The target was a cyclase of 94 residues. Its binding site combined a helix, the loop that follows it and several charged residues on neighbouring strands. The binder was a 93-residue minibinder. Every structure described here was modelled, and every effect on binding came from computation rather than experiment.

Target sequence: MPYLLVRHKVADFSNWKPIFDEHEPTRANAGSQGGLLFRSVDDPNEVFVLLEWDAQSRAREFAQSEDLRQAMDRAGVLGPPDVYFMDIVERLPA

Starting binder sequence: NNSNLTNEEVSDRLRDAFQRLYEGAKAGNEGDQLEAKRRLLDVARRVKDDPEKRQRFLDFADWYKFILEKVKNEKGRKLAQSIIDGLIELMTQ

Here is the predicted structure of the unmutated complex.
């Protein structure tokens, strides 16, 4: 199962979050199946977005898209995100 | 050895300096832009020979070059773009 992890810092999480939420239909149309949004405990403006995708090629296309870059700029992302394309190996028990 | 930076320290220094350059461009504050340039040259010197950190430098430069296109202050924008173009040239030699 394809996954995309995006890590970046933002100027202000409370300004970033609404713009991220507004972008959800674009992610879904691009092939996102949903995921998890994390905030660093030690820096509340450091965010991690973990998204499941229907195909790695679609995750890569989305991550490189001009539309995403413009959305991140509008949302106040500080510098280029760190981006990881991964396949799930196992869901670990508790 | 003061020249050994971690990847995260490099990213932090780049973010702070490029953000100063960008904010200085918006405000027309040439002093902030020149200070940002000095800080970026220091980082460049430290990471030029480390391919991973050099690429990190270039990725930050590309990001800020992109967001600078929207800066309305023409003089500030052009100075910042010139600084970034020079840094890219230095790091790709």
């Amino acid at each position: 199962m394809p996954y995309l992890l995006v890590r970046h810092k933002v100027a202000d999480f409370s300004n970033w979050k609404p713009i991220f939420d507004e972008h959800e239909p674009t992610r879904a149309n691009a092939g996102s199946q949903g995921g998890l949004l994390f905030r660093s405990v030690d820096d509340p403006n450091e965010v991690f977005v973990l998204l499941e995708w229907d195909a790695q090629s679609r995750a890569r296309e989305f991550a490189q898209s001009e539309d995403l870059r413009q959305a991140m700029d509008r949302a106040g992302v500080l510098g280029p995100p760190d981006v990881y394309f991964m396949d799930i190996v196992e869901r670990l028990p508790a | 050895n003061n020249s050994n930076l971690t990847n995260e320290e490099v990213s932090d220094r780049l973010r702070d300096a490029f953000q100063r350059l960008y904010e200085g461009a918006k405000a027309g504050n040439e002093g902030d832009q020149l200070e940002a340039k000095r800080r970026l040259l220091d980082v460049a010197r430290r990471v030029k020979d480390d391919p991973e950190k050099r690429q990190r430098f270039l990725d930050f430069a590309d990001w800020y070059k992109f967001i600078l296109e929207k800066v309305k202050n023409e003089k500030g924008r052009k100075l910042a773009q010139s600084i970034i173009d020079g840094l890219i040239e230095l790091m790709t030699q």

In the starting model, the binder's first helix met the target's Arg7, Lys9 and Leu78. Its third helix lay along the target's helix (Arg69 to Asp73) and loop (Val77 to Pro80), and binder Arg56 paired with target Asp82. The starting binder served as the first working design, which was replaced only when a variant surpassed it.

## Trial 1: Y64M

Y64M replaced a third-helix tyrosine that only grazed the target's Leu78 and Gly79. The predicted effect on affinity was strongly detrimental. The variant could not be placed reliably on the target. Such light contacts did not explain this, although the ring may have supported neighbouring binder side chains.

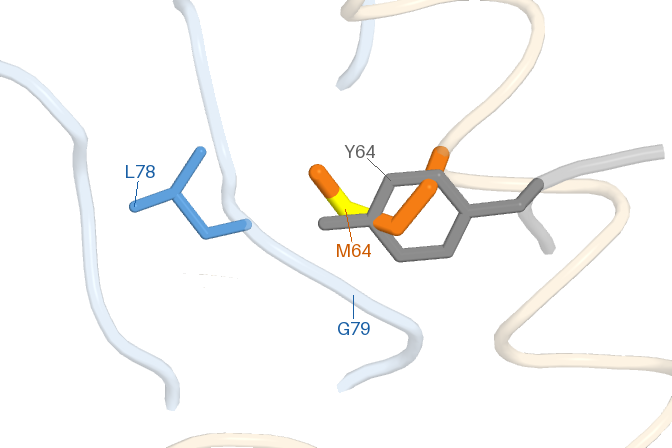
Y64M beside target Leu78 and Gly79, with the old side chain in gray, the new one in orange and target residues in blue. Throughout, dashed lines are the polar contacts of just the one model drawn; the description keeps to bonds found in a majority of the models.

## Trial 2: F60I

Binder Phe60, also on the third helix, rested against the target's Gly79 and Pro80. With F60I, predicted binding weakened sharply, and no dependable bound arrangement emerged. Glycine leaves the backbone exposed, and a flat ring probably covered it better than branched isoleucine could.

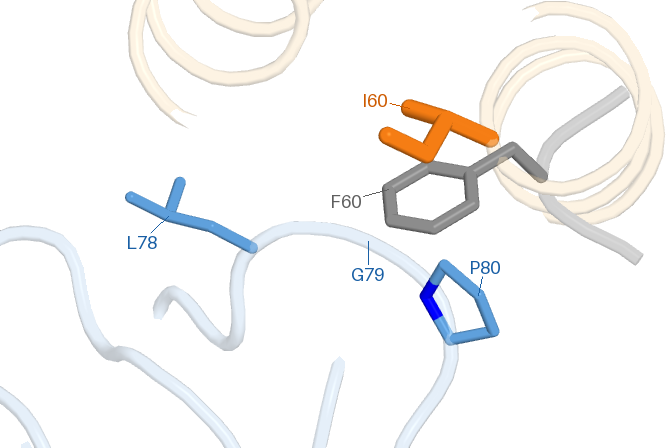
F60I with target Leu78, Gly79 and Pro80.

## Trial 3: E8M, Y64A and I67L

These mutations altered Glu8, which formed a salt bridge with target Arg7; Tyr64, beside the target's loop; and Ile67, which touched target Asp73. The computed comparison greatly favoured the working design. The variant's position on the target was uncertain, and no single mutation could be blamed.

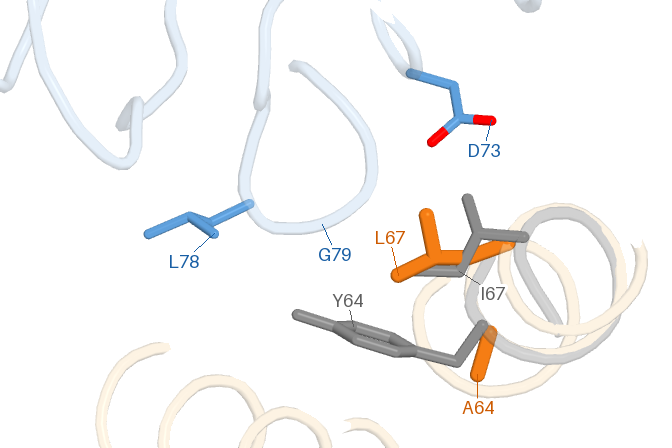
I67L and Y64A near target Asp73, Leu78 and Gly79, with the variant overlaid on the earlier pose.

## Trial 4: D59K and F60N

Binder Asp59 and Phe60 both contacted target Pro80, and Phe60 also covered Gly79. When D59K and F60N were introduced, predicted binding declined steeply. Both new residues reached Pro80, but Asn60 left Gly79 uncovered. Losing the ring was again a plausible cause, though the charge reversal may have contributed.

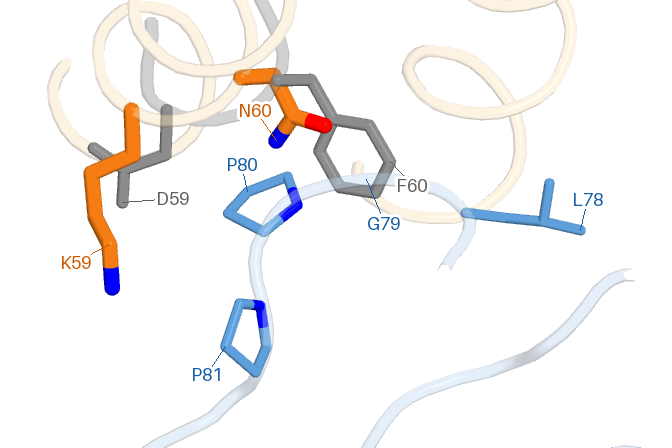
F60N and D59K against the target loop from Leu78 to Pro81.

## Trial 5: F66W, I67L and K70L

Binder Phe66 lay across the target's Arg69, Gln70 and Asp73, while Ile67 touched Asp73 and Lys70 formed a salt bridge with it. The expected effect of F66W, I67L and K70L on affinity was detrimental. Trp66 retained only Arg69, and both leucines pressed against Asp73. Surrounding a carboxylate with hydrocarbon while removing its positive partner was probably unfavourable.

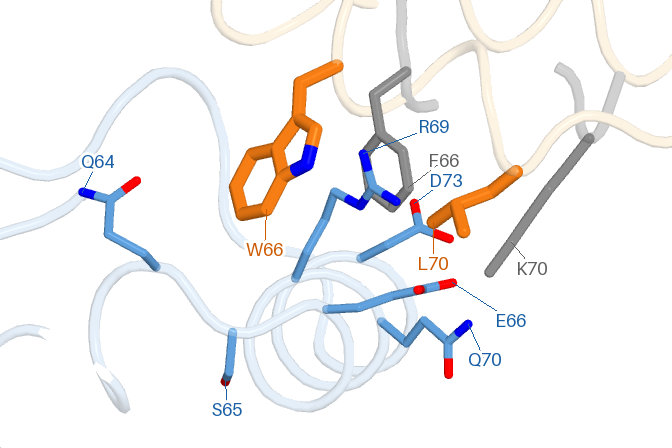
F66W and K70L near target Arg69, Gln70 and Asp73.

## Trial 6: Q19F, D59V and F66T

Binder Gln19, on the first helix, brushed target Leu78; Asp59 touched Pro80; and Phe66 covered the target's helix. With Q19F, D59V and F66T, modelled binding was much weaker. Phe19 gained packing on target Lys9 and Leu78, but the small Thr66 scarcely reached the helix, and the Arg56 salt bridge disappeared. Either loss might have outweighed the gain.

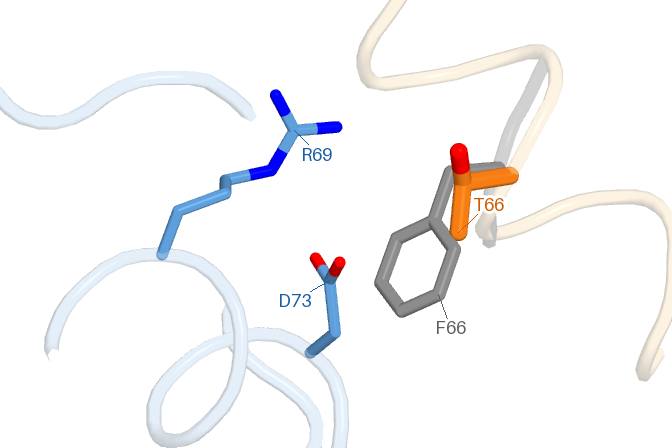
F66T near target Arg69 and Asp73, with the old binder overlaid on the new pose.

## Trial 7: E8Q

Binder Glu8 paired with target Arg7 but also sat near the like-charged target Glu46. Against E8Q, the working design held a large predicted advantage. Gln8 still hydrogen-bonded to Arg7. Since glutamine has nearly the shape of glutamate, the charge attraction apparently mattered more than any repulsion from Glu46.

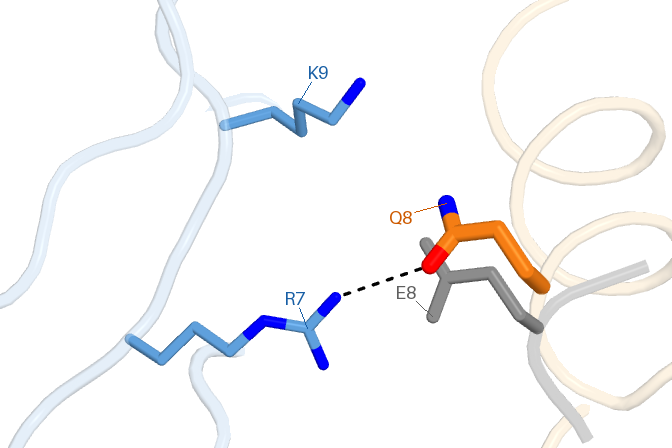
E8Q with target Arg7 and Lys9.

## Trial 8: Y22L and F60W

Binder Tyr22, on the first helix, had no lasting target contact, whereas Phe60 covered target Gly79 and Pro80. When Y22L and F60W were introduced, predicted binding improved, and the variant became the working design. Leu22 made no stable contact either, but Trp60 extended the packing to target Leu78. The broader ring was the likelier cause, although it was not tested alone.

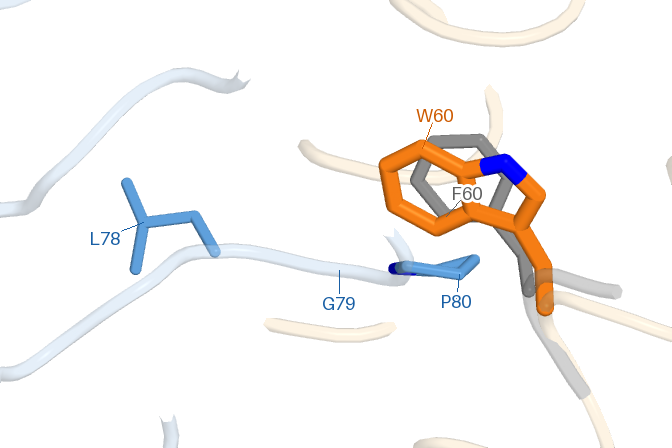
F60W over target Leu78, Gly79 and Pro80.

## Trial 9: I67R

Binder Ile67 placed a nonpolar side chain against target Asp73. The predicted effect of I67R on affinity was beneficial, and the mutation was carried forward. Arg67 formed a salt bridge with Asp73, presumably suiting the carboxylate better. Binder Tyr64 also settled against target Leu78 and hydrogen-bonded to its backbone, while Lys70 gained a hydrogen bond to target Gln70.

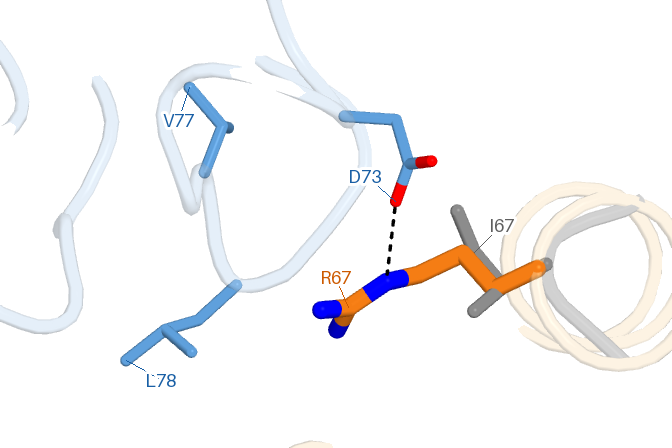
I67R with target Asp73, Val77 and Leu78.

## Trial 10: Y64D

Binder Tyr64 now both contacted the side of target Leu78 and bonded to its backbone. With Y64D, computed binding weakened. Asp64 had no persistent target contact, and a new salt bridge between binder Asp62 and target Arg69 did not compensate. Aspartate probably lacked the reach and nonpolar surface of tyrosine.

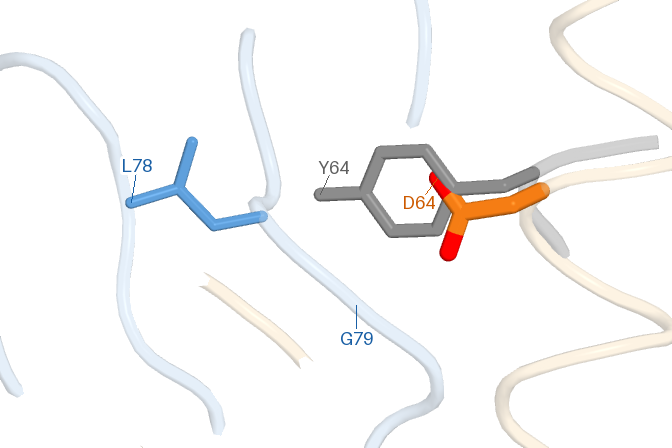
Y64D beside target Leu78 and Gly79.

## Trial 11: W63I, F66Y and R67K

Binder Trp63 spanned the target's helix and loop, touching Arg69, Met72, Val77, Gly79 and Pro80. Phe66 lay on that helix, and Arg67 paired with Asp73. Against W63I, F66Y and R67K, the prediction heavily favoured the working design. Tyr66 and Lys67 preserved their predecessors' contacts, but Ile63 reached only Gly79 and Pro80, and Tyr64 lost Leu78. The smaller residue at position 63 was the leading suspect.

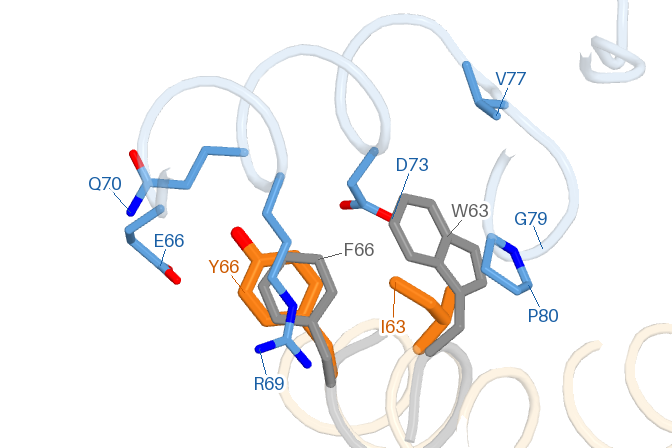
W63I and F66Y with target Arg69, Gln70, Asp73, Val77, Gly79 and Pro80.

## Trial 12: D59L and F66E

Binder Asp59 by now only skimmed target Pro80, while Phe66 still covered Arg69, Gln70 and Asp73. When D59L and F66E were introduced, predicted binding declined. Leu59 packed against Pro80, and binder Glu66 formed a salt bridge with Arg69. These gains apparently did not repay the loss of the ring's packing and of Tyr64's hold on target Leu78.

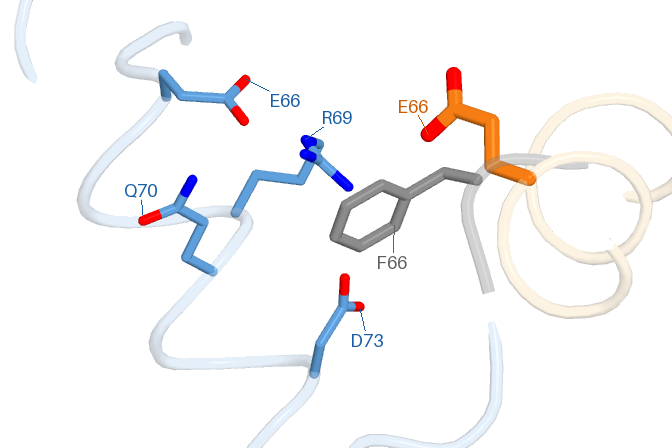
F66E facing target Glu66, Arg69, Gln70 and Asp73.

## Trial 13: E8W

E8W replaced the glutamate paired with target Arg7. Its expected effect on affinity was severely detrimental. Trp8 nevertheless contacted the target's Arg7, Phe48 and Asp82 and hydrogen-bonded to Tyr84, while binder Tyr64 and Phe66 lost some packing. As with glutamine, neutral contacts seemed a poor substitute for the negative charge.

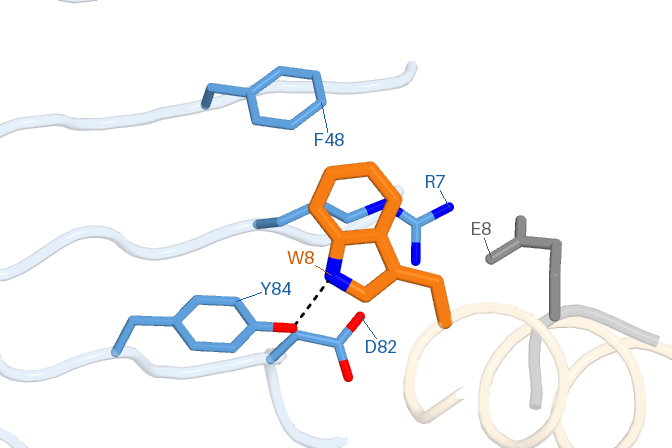
E8W among target Arg7, Phe48, Asp82 and Tyr84.

## Trial 14: R15E, W63M and Y64T

Binder Arg15, on the first helix, touched target Leu78 and the like-charged Lys9. Trp63 bridged the target's helix and loop, and Tyr64 held Leu78. With R15E, W63M and Y64T, predicted binding weakened drastically. No convincing complex was obtained. Removing both aromatic rings probably cost too much, and the effect of R15E could not be separated.

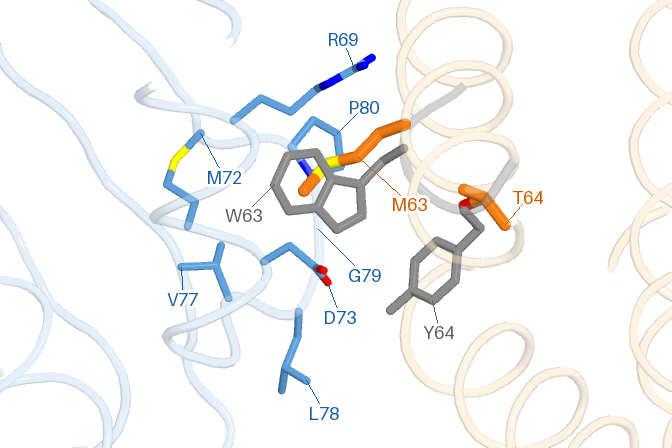
W63M and Y64T near target Met72, Val77, Leu78 and Pro80, with the variant overlaid on the earlier pose.

## Trial 15: R15Q, Q19V and Q81E

Binder Arg15 lay against target Lys9 and Leu78, Gln19 now also rested on Leu78, and Gln81, on the fourth helix, had no regular target contact. With R15Q, Q19V and Q81E, the predicted advantage went to the variant, which became the working design.

Gln15 kept Leu78, Val19 merely brushed it, and Glu81 remained out of contact. Binder Glu8 gained a salt bridge with target Lys9, and Trp63 a hydrogen bond to the Val77 backbone. Relief of the repulsion beside Lys9 was a reasonable explanation, though no variant isolated it.

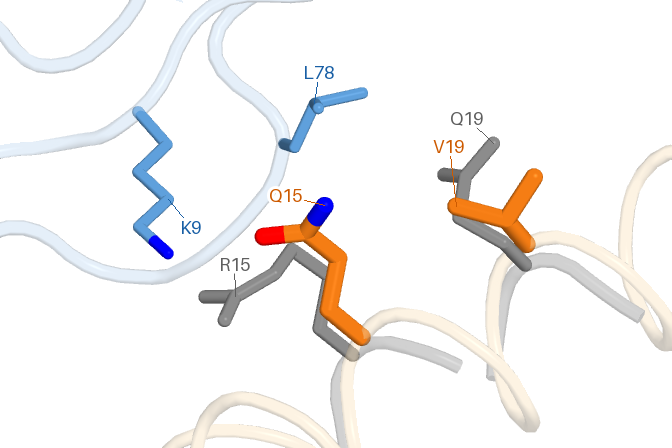
R15Q and Q19V near target Lys9 and Leu78.

## Trial 16: R67Y

Binder Arg67 formed a salt bridge with target Asp73. When R67Y was introduced, modelled binding fell sharply. Tyr67 lay against Asp73 and hydrogen-bonded to the target's Val77 backbone, but could not pair charges, which probably accounted for the decline. Binder Glu8 also lost its bridge to target Lys9.

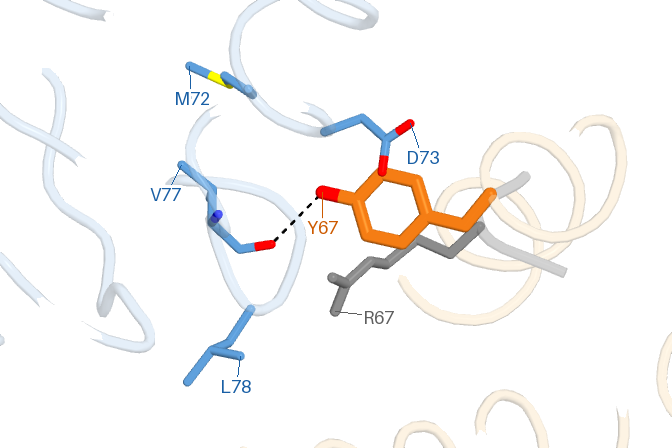
R67Y with target Met72, Asp73, Val77 and Leu78.

## Trial 17: E8L and R67Y

Binder Glu8 paired with target Arg7 and Lys9, and Arg67 with Asp73. The predicted effect of E8L and R67Y on affinity was strongly detrimental. Leu8 hardly reached Arg7, and Tyr67 made the same contacts as before. The outcome was consistent with the earlier cost of removing either charge alone.

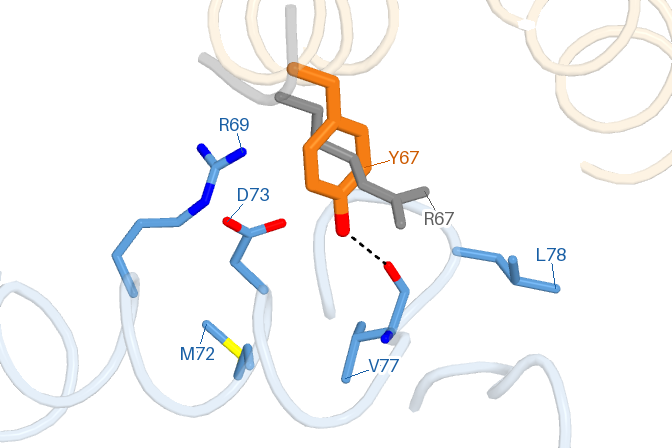
R67Y near target Arg69, Met72, Asp73, Val77 and Leu78.

## Trial 18: W60I, Y64L and R67Y

Binder Trp60 covered the target's Leu78 to Pro80, Tyr64 held Leu78, and Arg67 paired with Asp73. With W60I, Y64L and R67Y, computed binding was far weaker, and the model found no trustworthy placement. Aliphatic residues at positions 60 and 64 and tyrosine at 67 had each fared badly alone, so all may have contributed.

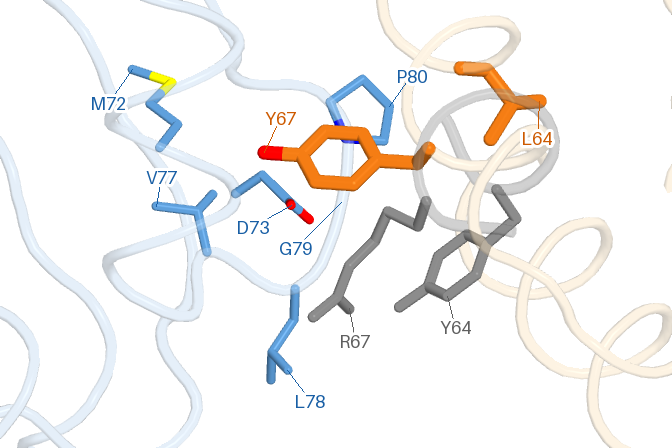
R67Y and Y64L near target Asp73, Val77, Leu78 and Gly79.

## Trial 19: Q55K

Binder Gln55, on the third helix, made no sustained contact with the target. The predicted comparison of Q55K with the working design was roughly a tie, and the mutation was not retained. Lys55 likewise stayed clear of the target, which probably explained the indifference.

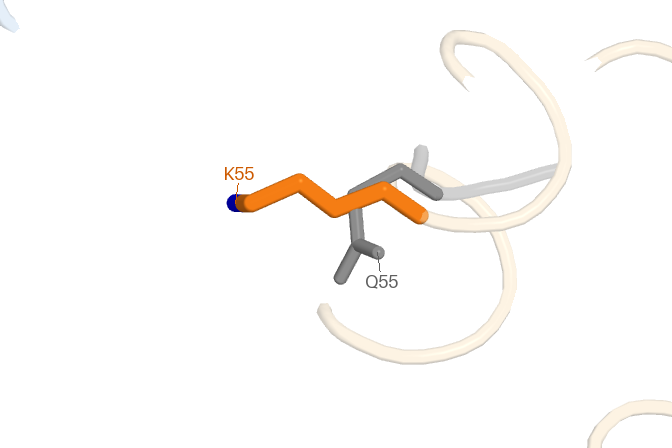
Q55K, with no target residue close enough to be drawn.

## The final design

The best design came from trial 15 and carried R15Q, Q19V, Y22L, F60W, I67R and Q81E. Its interface was modelled with confidence, and its predicted binding was far better than that of the starting binder.

Final binder sequence: NNSNLTNEEVSDRLQDAFVRLLEGAKAGNEGDQLEAKRRLLDVARRVKDDPEKRQRFLDWADWYKFRLEKVKNEKGRKLAESIIDGLIELMTQ

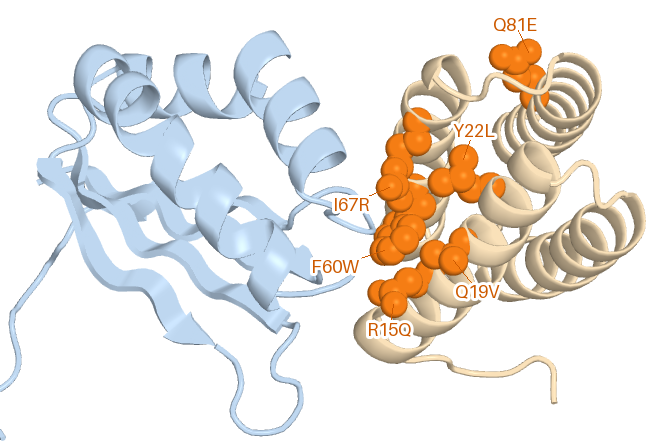
The final complex, with the target in pale blue, the binder in pale orange and the side chains that differ from the start as orange spheres.

The predictions favoured an aromatic centre flanked by complementary charges. The target's loop was best covered by binder Trp60, Trp63 and Tyr64, with the latter two also hydrogen-bonding to its backbone, while Phe66 covered the adjoining helix. The evidence for positions 63 and 66 came only from combined mutations.

Around this centre, the models favoured glutamate at binder position 8, facing target Arg7 and Lys9, and arginine at 67, facing Asp73 alongside Lys70. Neutral glutamine at 15 appeared preferable to a positive charge beside Lys9. The salt bridges from binder Asp12 to target Lys9 and from Arg56 to Asp82 were present in the final model but never tested directly. The changes to avoid, by these predictions, were replacing the central rings with aliphatic or small polar side chains and giving up the charge at position 8 or 67, even in exchange for new packing or hydrogen bonds.